The starting design is an antibody Fv set against a bacterial ArsR-type helix-turn-helix domain, with both of its chains on a largely helical patch.

Target: MDSSHAVRALSALSQETRLAVFRLLVRAGSEGLAAGRIAEALGVALPTLSFHLKELAQAGLVTSRAQSRFVIYTADYDQMSALLGFLTENCCRGIAAADPATDACCEPVGACEGTPS

Starting Fv: VH: DVQLQESGPSLVKPSQTLSLTCSVTGDSISDGYWSWIRKFPGNRLEYMGFVTFSGKTNYNPSLKSRISITRDTSKNQYYLDLNSVTTEDTATYYCANQTLEYWGQGTLVTVSA VL: DIVLTQSPATLSVTPGNSVSLSCRASQSVEKALHWYQQKSHESPRLLIKYADELESGIPSRFSGSGSGTDFTLSINSVETEDFGMYFCQQVGGLPFTFGGGTKLEIK

Here is the predicted structure of the unmutated complex.
């Protein structure tokens, strides 16, 4: 994932409803949810939700599939992992900890802190 | 194609309950969100509220103590009840799907003694 | 509630000319704004969804633009059947609200 893709993804998530939709779909897993179920779970009107789903899809954060007469939305886990990876790459908890012989950095997600002095 | 049609009385006396029916064909009301909107004399439109596929409702706060939206899935109909009406409730009432692509033709309800 | 202000209130135009109608929101609705046409004794007719998506069956002389708080409905080469009321509606937050309308009339 490059910087421009990350900016688009973060911009799409920087709205309260879109963040809630995305987090709900992450919890729903690969099974996903139909738009009516998402709208009801979040207390959002369907036209409002449809707009937000469109924005998330254009940013690459959700996908959809037809299932019978319904459209089922799922979070794109590969794109989510790529975004988290982009944000945490080269997190060495300080520049002085970097090993010139290897470019290894700290453990992923939640481990990035400055070294106490 | 989805079609909606309002029905009910065209004249209601003050303090009574205004009751309207929306009949839906071409779609099941068990599969969507269904709305009531009204247009006052002078061209002001007001979104009144909706009922969901599971029977949950959301009402415009300006109406929440007086409004009830219910449904009968066996008849594929949903309903508006507006309590304690005054002459200020005189309007053309529309039913519509919540995506607002399909509207009924509207029914004028006059509140008059 | 999100207030929508439409201007002008009345717009007189000779058929064949082009016009633009304005809708301004009291806070950002991003692109969650719809445009409707309503003629006398008819129900509203959806023209434009989500600021700029033309509804199926609507003539291509209609177009929409804008995002955030400022929105425009454009009609290229106005035809006689286009005269009537035009309303914007926000669907960004409940309760949904409508503008006060613009009357398009023959000059």
């Amino acid at each position: 994932m490059d910087s421009s893709h990350a900016v688009r993804a973060l911009s799409a998530l920087s709205q309260e409803t879109r963040l809630a939709v995305f987090r709900l779909l992450v919890r729903a897993g690969s099974e996903g949810l139909a738009a009516g179920r998402i709208a009801e779970a979040l207390g959002v009107a369907l036209p409002t939700l449809s707009f937000h789903l469109k924005e998330l899809a254009q940013a690459g954060l959700v996908t959809s599939r037809a299932q019978s007469r319904f459209v089922i939305y799922t979070a794109d886990y590969d794109q989510m992992s790529a975004l988290l990876g982009f944000l945490t790459e080269n997190c060495c908890r300080g520049i002085a900890a970097a090993d010139p012989a290897t470019d290894a950095c700290c453990e992923p997600v939640g481990a990035c802190e400055g070294t106490p002095s | 194609d989805v079609q909606l049609q309002e029905s009910g009385p065209s004249l209601v006396k003050p303090s009574q309950t205004l009751s309207l029916t929306c009949s839906v064909t071409g779609d099941s009301i068990s599969d969507g969100y269904w709305s009531w909107i009204r247009k006052f004399p002078g061209n002001r439109l007001e979104y009144m509220g909706f009922v969901t596929f599971s029977g949950k409702t959301n009402y415009n706060p300006s109406l929440k103590s007086r409004i009830s939206i219910t449904r009968d899935t066996s008849k594929n109909q949903y309903y508006l009840d507006l309590n304690s009406v005054t002459t200020e409730d005189t309007a053309t009432y529309y039913c519509a799907n919540q995506t607002l692509e399909y509207w009924g033709q509207g029914t004028l309800v006059t509140v008059s003694a | 509630d999100i207030v929508l202000t439409q201007s002008p209130a009345t717009l007189s135009v000779t058929p064949g000319n082009s016009v633009s109608l304005s809708c301004r929101a009291s806070q950002s609705v991003e692109k969650a704004l719809h445009w409707y046409q309503q003629k006398s004794h008819e129900s509203p007719r959806l023209l434009i969804k989500y600021a700029d998506e033309l509804e199926s069956g609507i003539p291509s002389r209609f177009s929409g633009s804008g995002s955030g708080t400022d929105f425009t409905l454009s009609i290229n080469s106005v035809e006689t059947e286009d005269f009537g009321m035009y309303f914007c509606q926000q669907v960004g937050g409940l309760p949904f609200t409508f503008g006060g309308g613009t009357k398009l009339e023959i000059k």

Binder residues carry H: or L: for the heavy or light chain, and target residues have no prefix. Numbering is sequential along each chain and follows no antibody scheme. Nothing here has been made or assayed, so all structures and binding effects are predictions.

The heavy chain gathers around the helix bearing G36, R37 and E40, while the light chain covers T48, F51 and K54 on another helix. The two meet over A45 and P47, and salt bridges reach out to R18, K54 and R69. Each mutant is compared with the baseline, the best design up to that point.

The first substitution is L:G93S, at a CDR-L3 glycine that only grazes T48. The mutant ranks worse. Serine finds no steady contact, and although H:F50 picks up A45, the heavy chain loses its hydrogen bonds to the G36 and L46 backbones and its packing on R37. Glycine may permit a loop shape that serine disturbs.

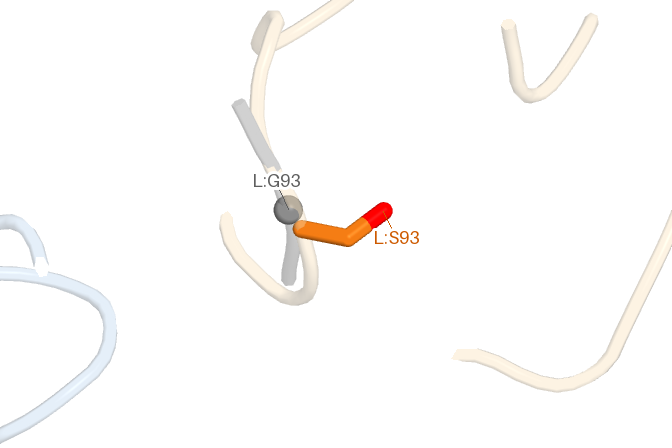
L:G93S has no target residue near enough to draw; close-ups show the old side chain in gray, the new in orange and target residues in blue. Throughout, dashed lines are the polar contacts of just the one model drawn; the text follows the consensus of the predictions, so the two can differ.

H:Q98M replaces a CDR-H3 glutamine that lies against A45 and P47 and hydrogen-bonds to the L46 backbone. Predicted binding is far weaker. The complex cannot be placed with confidence, so there are no new contacts to read. Methionine is similar in size but lacks the amide, which suggests that the backbone here wants a polar partner.

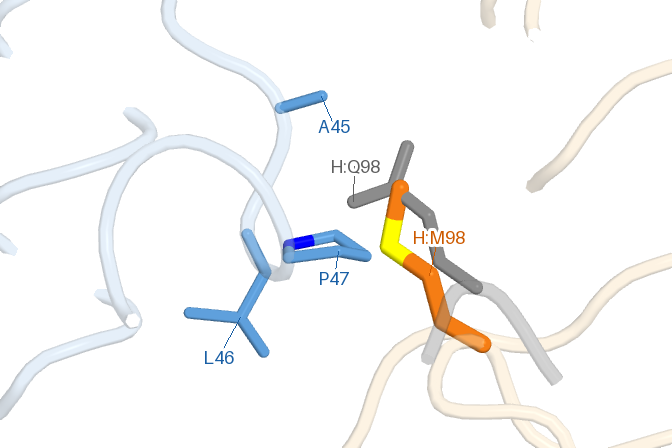
H:Q98M beside A45, L46 and P47.

Next, H:D31N alters the salt-bridge partner of R69, while L:G92K replaces a glycine at the fringe of T48. Together they rank worse. H:N31 hardly reaches R69, L:K92 only brushes Q15 and T48, and L:K31 comes off F51. Losing the charge pair is a plausible cost, but the added lysine could share the blame.

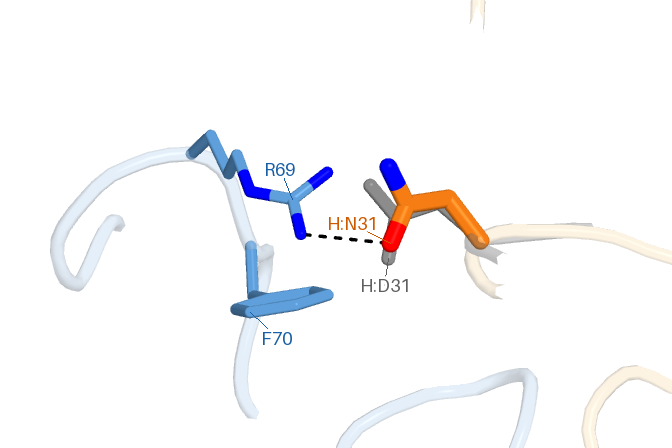
H:D31N with R69 and F70.

In CDR-H2, H:S54Y swaps out a serine that hydrogen-bonds to E40. This mutant ranks far worse and gives no reliable binding geometry. Tyrosine also has a hydroxyl, but holds it much farther from the backbone, so the ring probably cannot fit where serine reaches the carboxylate.

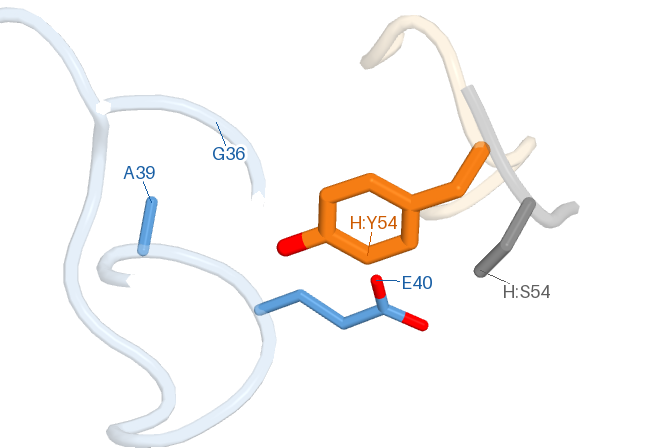
H:S54Y near G36, A39 and E40.

L:Y50N and L:E53D come together in CDR-L2, where the tyrosine hydrogen-bonds to the P47 backbone and rests on F51, and the glutamate pairs with K54. Predicted binding weakens. L:D53 keeps the salt bridge and L:D52 adds another, while L:N50 still touches F51 but loses the hydrogen bond. That makes the tyrosine the likelier loss, though the pair does not isolate it.

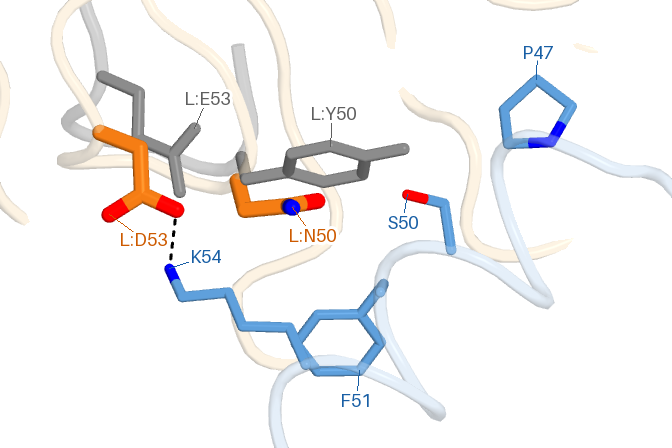
L:Y50N and L:E53D with P47, S50, F51 and K54.

The next mutant combines H:T99Y, at a threonine that scarcely meets P47, with L:A32L, at an alanine lying against F51. It ranks better, and both substitutions enter the baseline. H:Y99 packs on L46 and P47, and L:L32 spans T48 and F51. The extra nonpolar contact seems to outweigh the loss of hydrogen bonds from H:Y33 to G36 and H:Q98 to L46, but neither substitution can be credited alone.

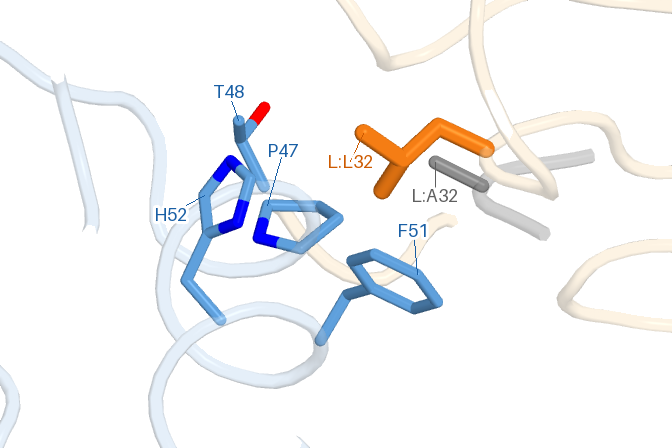
L:A32L among P47, T48, F51 and H52.

L:Y50F removes just the hydroxyl from a tyrosine that now packs on both P47 and F51 and still bonds to the P47 backbone. The result is weaker predicted binding. Phenylalanine preserves the packing and loses the hydrogen bond, as asparagine did, which is fairly direct evidence that the hydroxyl matters.

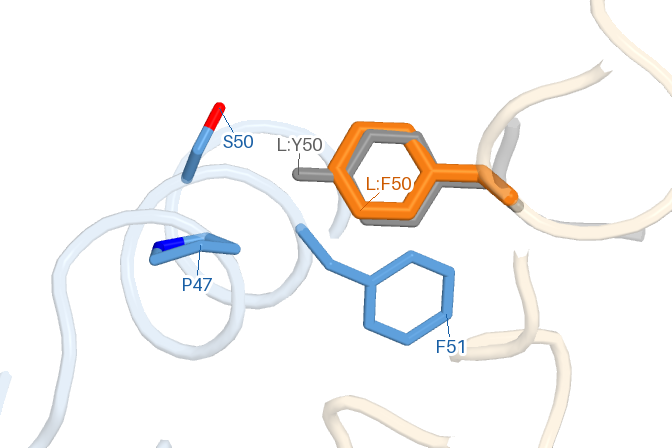
L:Y50F against P47, S50 and F51.

H:S54R and H:Q98F change the serine bonded to E40 and the glutamine now resting on L46 and P47. The pair ranks far worse, with no dependable model of the complex. Arginine might seem a natural match for E40, but it is long for a serine's place, and phenylalanine brings nonpolar bulk to the L46 backbone. Either could be responsible.

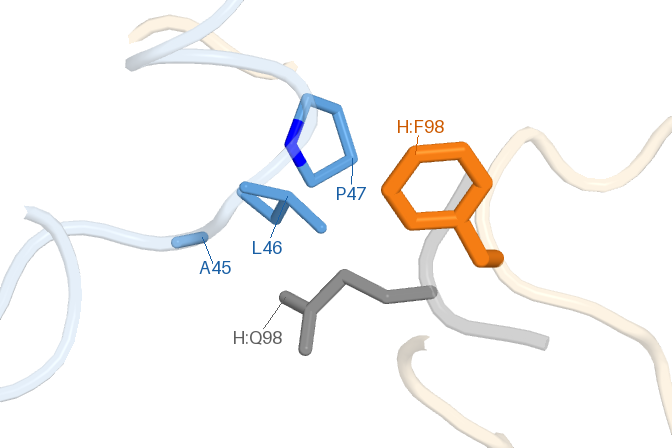
H:Q98F next to A45, L46 and P47.

With L:E30Y, the position changed is a CDR-L1 glutamate that forms a salt bridge with R18 and leans on F51. Predicted binding becomes much weaker. Tyrosine holds no lasting contact with the target, even with an aromatic neighbor available. The negative charge is probably what anchors this edge.

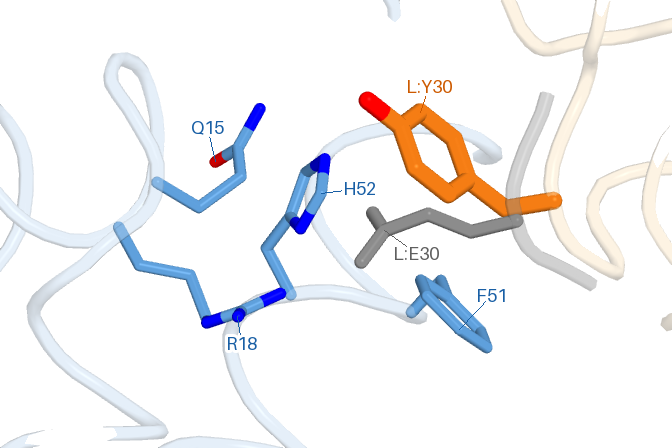
L:E30Y with Q15, R18, F51 and H52.

L:V91A trims a CDR-L3 valine whose side chain touches P47 and whose backbone hydrogen-bonds to T48. Predicted binding is stronger, and the baseline takes on the alanine. The T48 bond survives while the P47 contact goes. H:Y33 regains its bond to G36, H:Q98 trades packing on L46 for the backbone bond, and H:Y99 gains a bond to S50. A smaller side chain may let the target settle more comfortably between the chains.

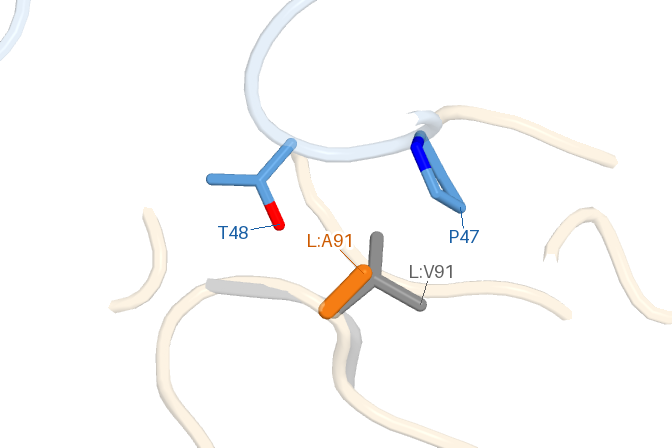
L:V91A beside P47 and T48.

H:Y33R targets the CDR-H1 tyrosine that hydrogen-bonds to the G36 and E40 backbones and packs on A39 and L46. The mutant ranks far worse. Arginine keeps the packing but bonds to the V44 backbone instead. A flexible, charged chain is apparently a poor substitute for a rigid ring with a well-placed hydroxyl.

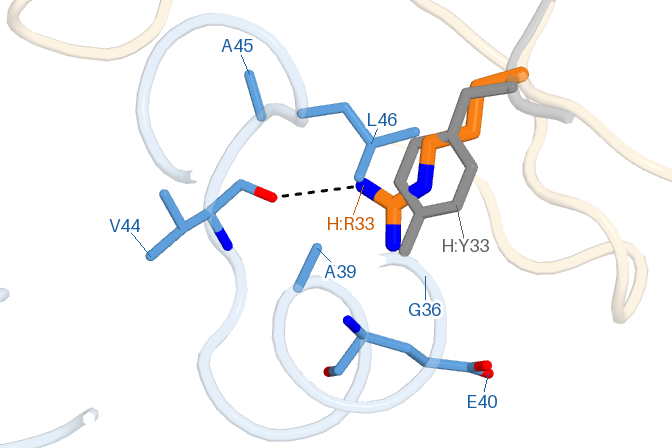
H:Y33R amid G36, A39, E40, V44, A45 and L46.

L:L32F enlarges the leucine that covers T48 and F51. Predicted binding is far weaker. Phenylalanine keeps those contacts and adds H52, and H:Y99 packs on S50, but H:Y33 leaves A39 while H:Q98 loses both A45 and its bond to L46. The ring may wedge the target away from the heavy chain, so that a local gain costs fit elsewhere.

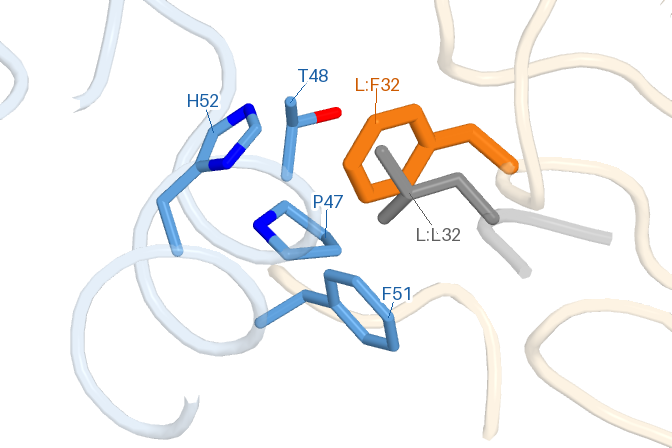
L:L32F with P47, T48, F51 and H52.

Back in CDR-H2, H:T52W replaces a threonine that both touches and hydrogen-bonds to E40. It ranks much worse. Tryptophan packs on A39 and E40 without the bond, while H:Y33 shifts toward A45 and P47, giving up A39 and its bonds to G36 and E40. The indole probably crowds the tyrosine out of place.

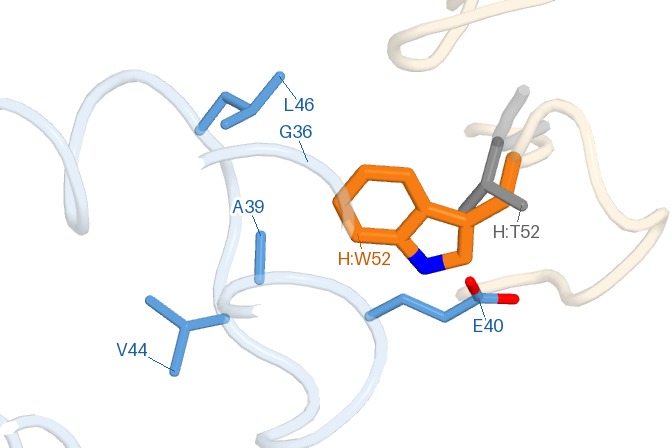
H:T52W near G36, A39, E40, V44 and L46.

H:K56E and L:K31M replace lysines that lie against E40 and F51, respectively. For this pair, predicted binding is much weaker. Methionine stays on F51, but H:E56 puts a negative charge close to E40, and the heavy chain's bonds to the G36 and L46 backbones disappear. Repulsion is the likely cause, although the methionine is not tested separately.

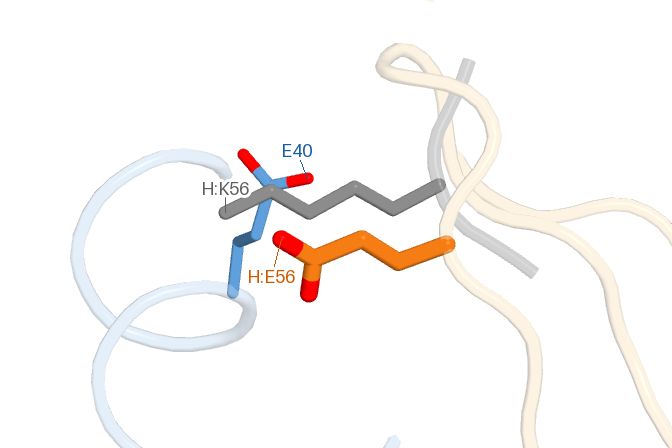
H:K56E beside E40.

H:Y33K is paired with L:K31D, changing the tyrosine that contacts G36, A39, E40 and L46 along with the lysine on F51. This combination ranks far worse. The Fv adopts a different pose, with H:K33 bonded to the E40 backbone and L:D31 pairing with R37 and touching F70. The new salt bridge thus belongs to another arrangement. Losing the tyrosine may be enough to unseat the original one, but the aspartate could contribute.

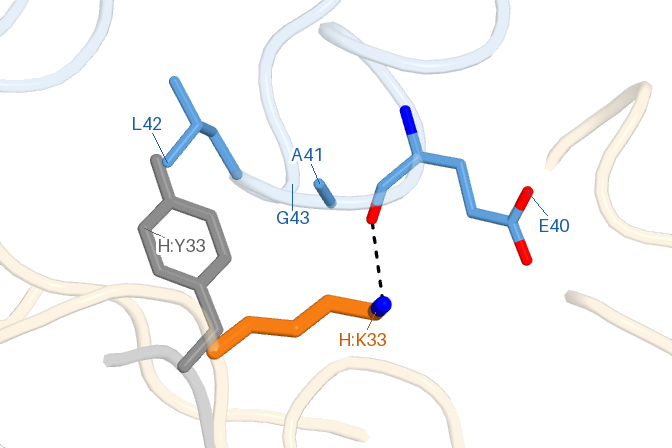
H:Y33K with E40, A41, L42 and G43, the old binder laid onto the new pose.

H:Q98N shortens the glutamine that again packs on A45 and P47 and bonds to the L46 backbone. The mutant ranks better and becomes the baseline. Asparagine keeps the bond and packs on L46 itself, while H:Y33 gains packing on G36, H:F50 reaches A45, and L:L94 moves from A45 to V44. Unlike methionine or phenylalanine, it retains the amide, and its shorter reach probably allows a closer fit.

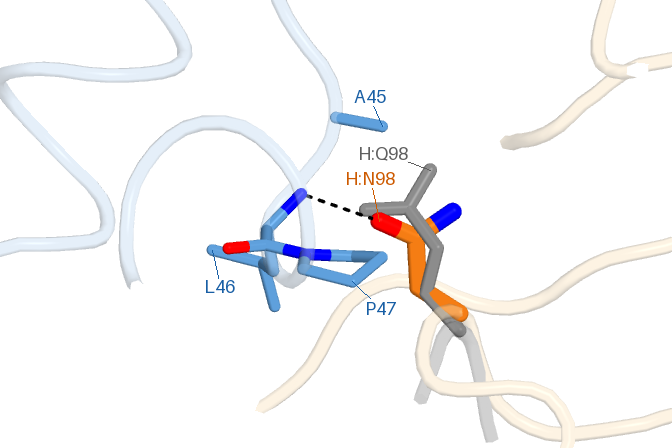
H:Q98N with A45, L46 and P47.

The best design overall carries H:Q98N, H:T99Y, L:A32L and L:V91A. It ranks far better than the start, and its interface is predicted with confidence.

Final Fv: VH: DVQLQESGPSLVKPSQTLSLTCSVTGDSISDGYWSWIRKFPGNRLEYMGFVTFSGKTNYNPSLKSRISITRDTSKNQYYLDLNSVTTEDTATYYCANNYLEYWGQGTLVTVSA VL: DIVLTQSPATLSVTPGNSVSLSCRASQSVEKLLHWYQQKSHESPRLLIKYADELESGIPSRFSGSGSGTDFTLSINSVETEDFGMYFCQQAGGLPFTFGGGTKLEIK

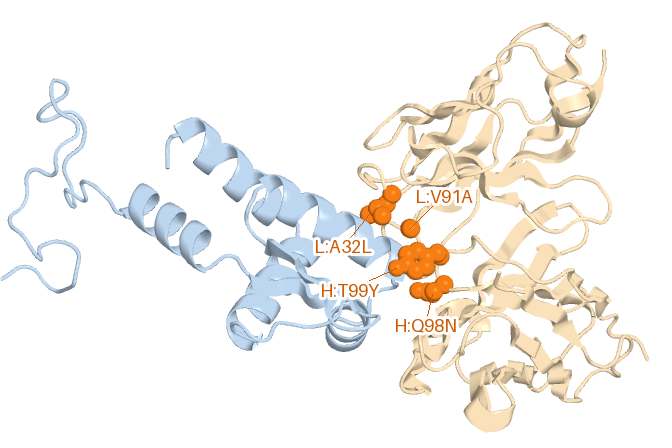
The whole final complex, with the target in pale blue, the binder in pale orange and the side chains that differ from the start as orange spheres.

For this target, the predictions favor a carefully sized center over L46, P47, T48 and F51. That means a short amide at H:98 for the L46 backbone, a small residue at L:91, and tyrosine at L:50, whose hydroxyl reaches the P47 backbone. Tyrosine at H:99 and leucine at L:32 are favored as a pair for covering the nonpolar surface.

Around E40, they favor tyrosine at H:33 and small hydroxyl side chains at H:52 and H:54. At the rim, glutamate at L:30 should stay opposite R18. Acids at H:31 and L:53 also look worth keeping for R69 and K54, though neither is tested alone.

The things to avoid are large rings at H:52, H:54 or L:32, nonpolar replacements at H:98, basic residues at H:33, serine in place of glycine at L:93, and probably an acid at H:56. Added contacts appear to help only when the target can still sit well against both chains.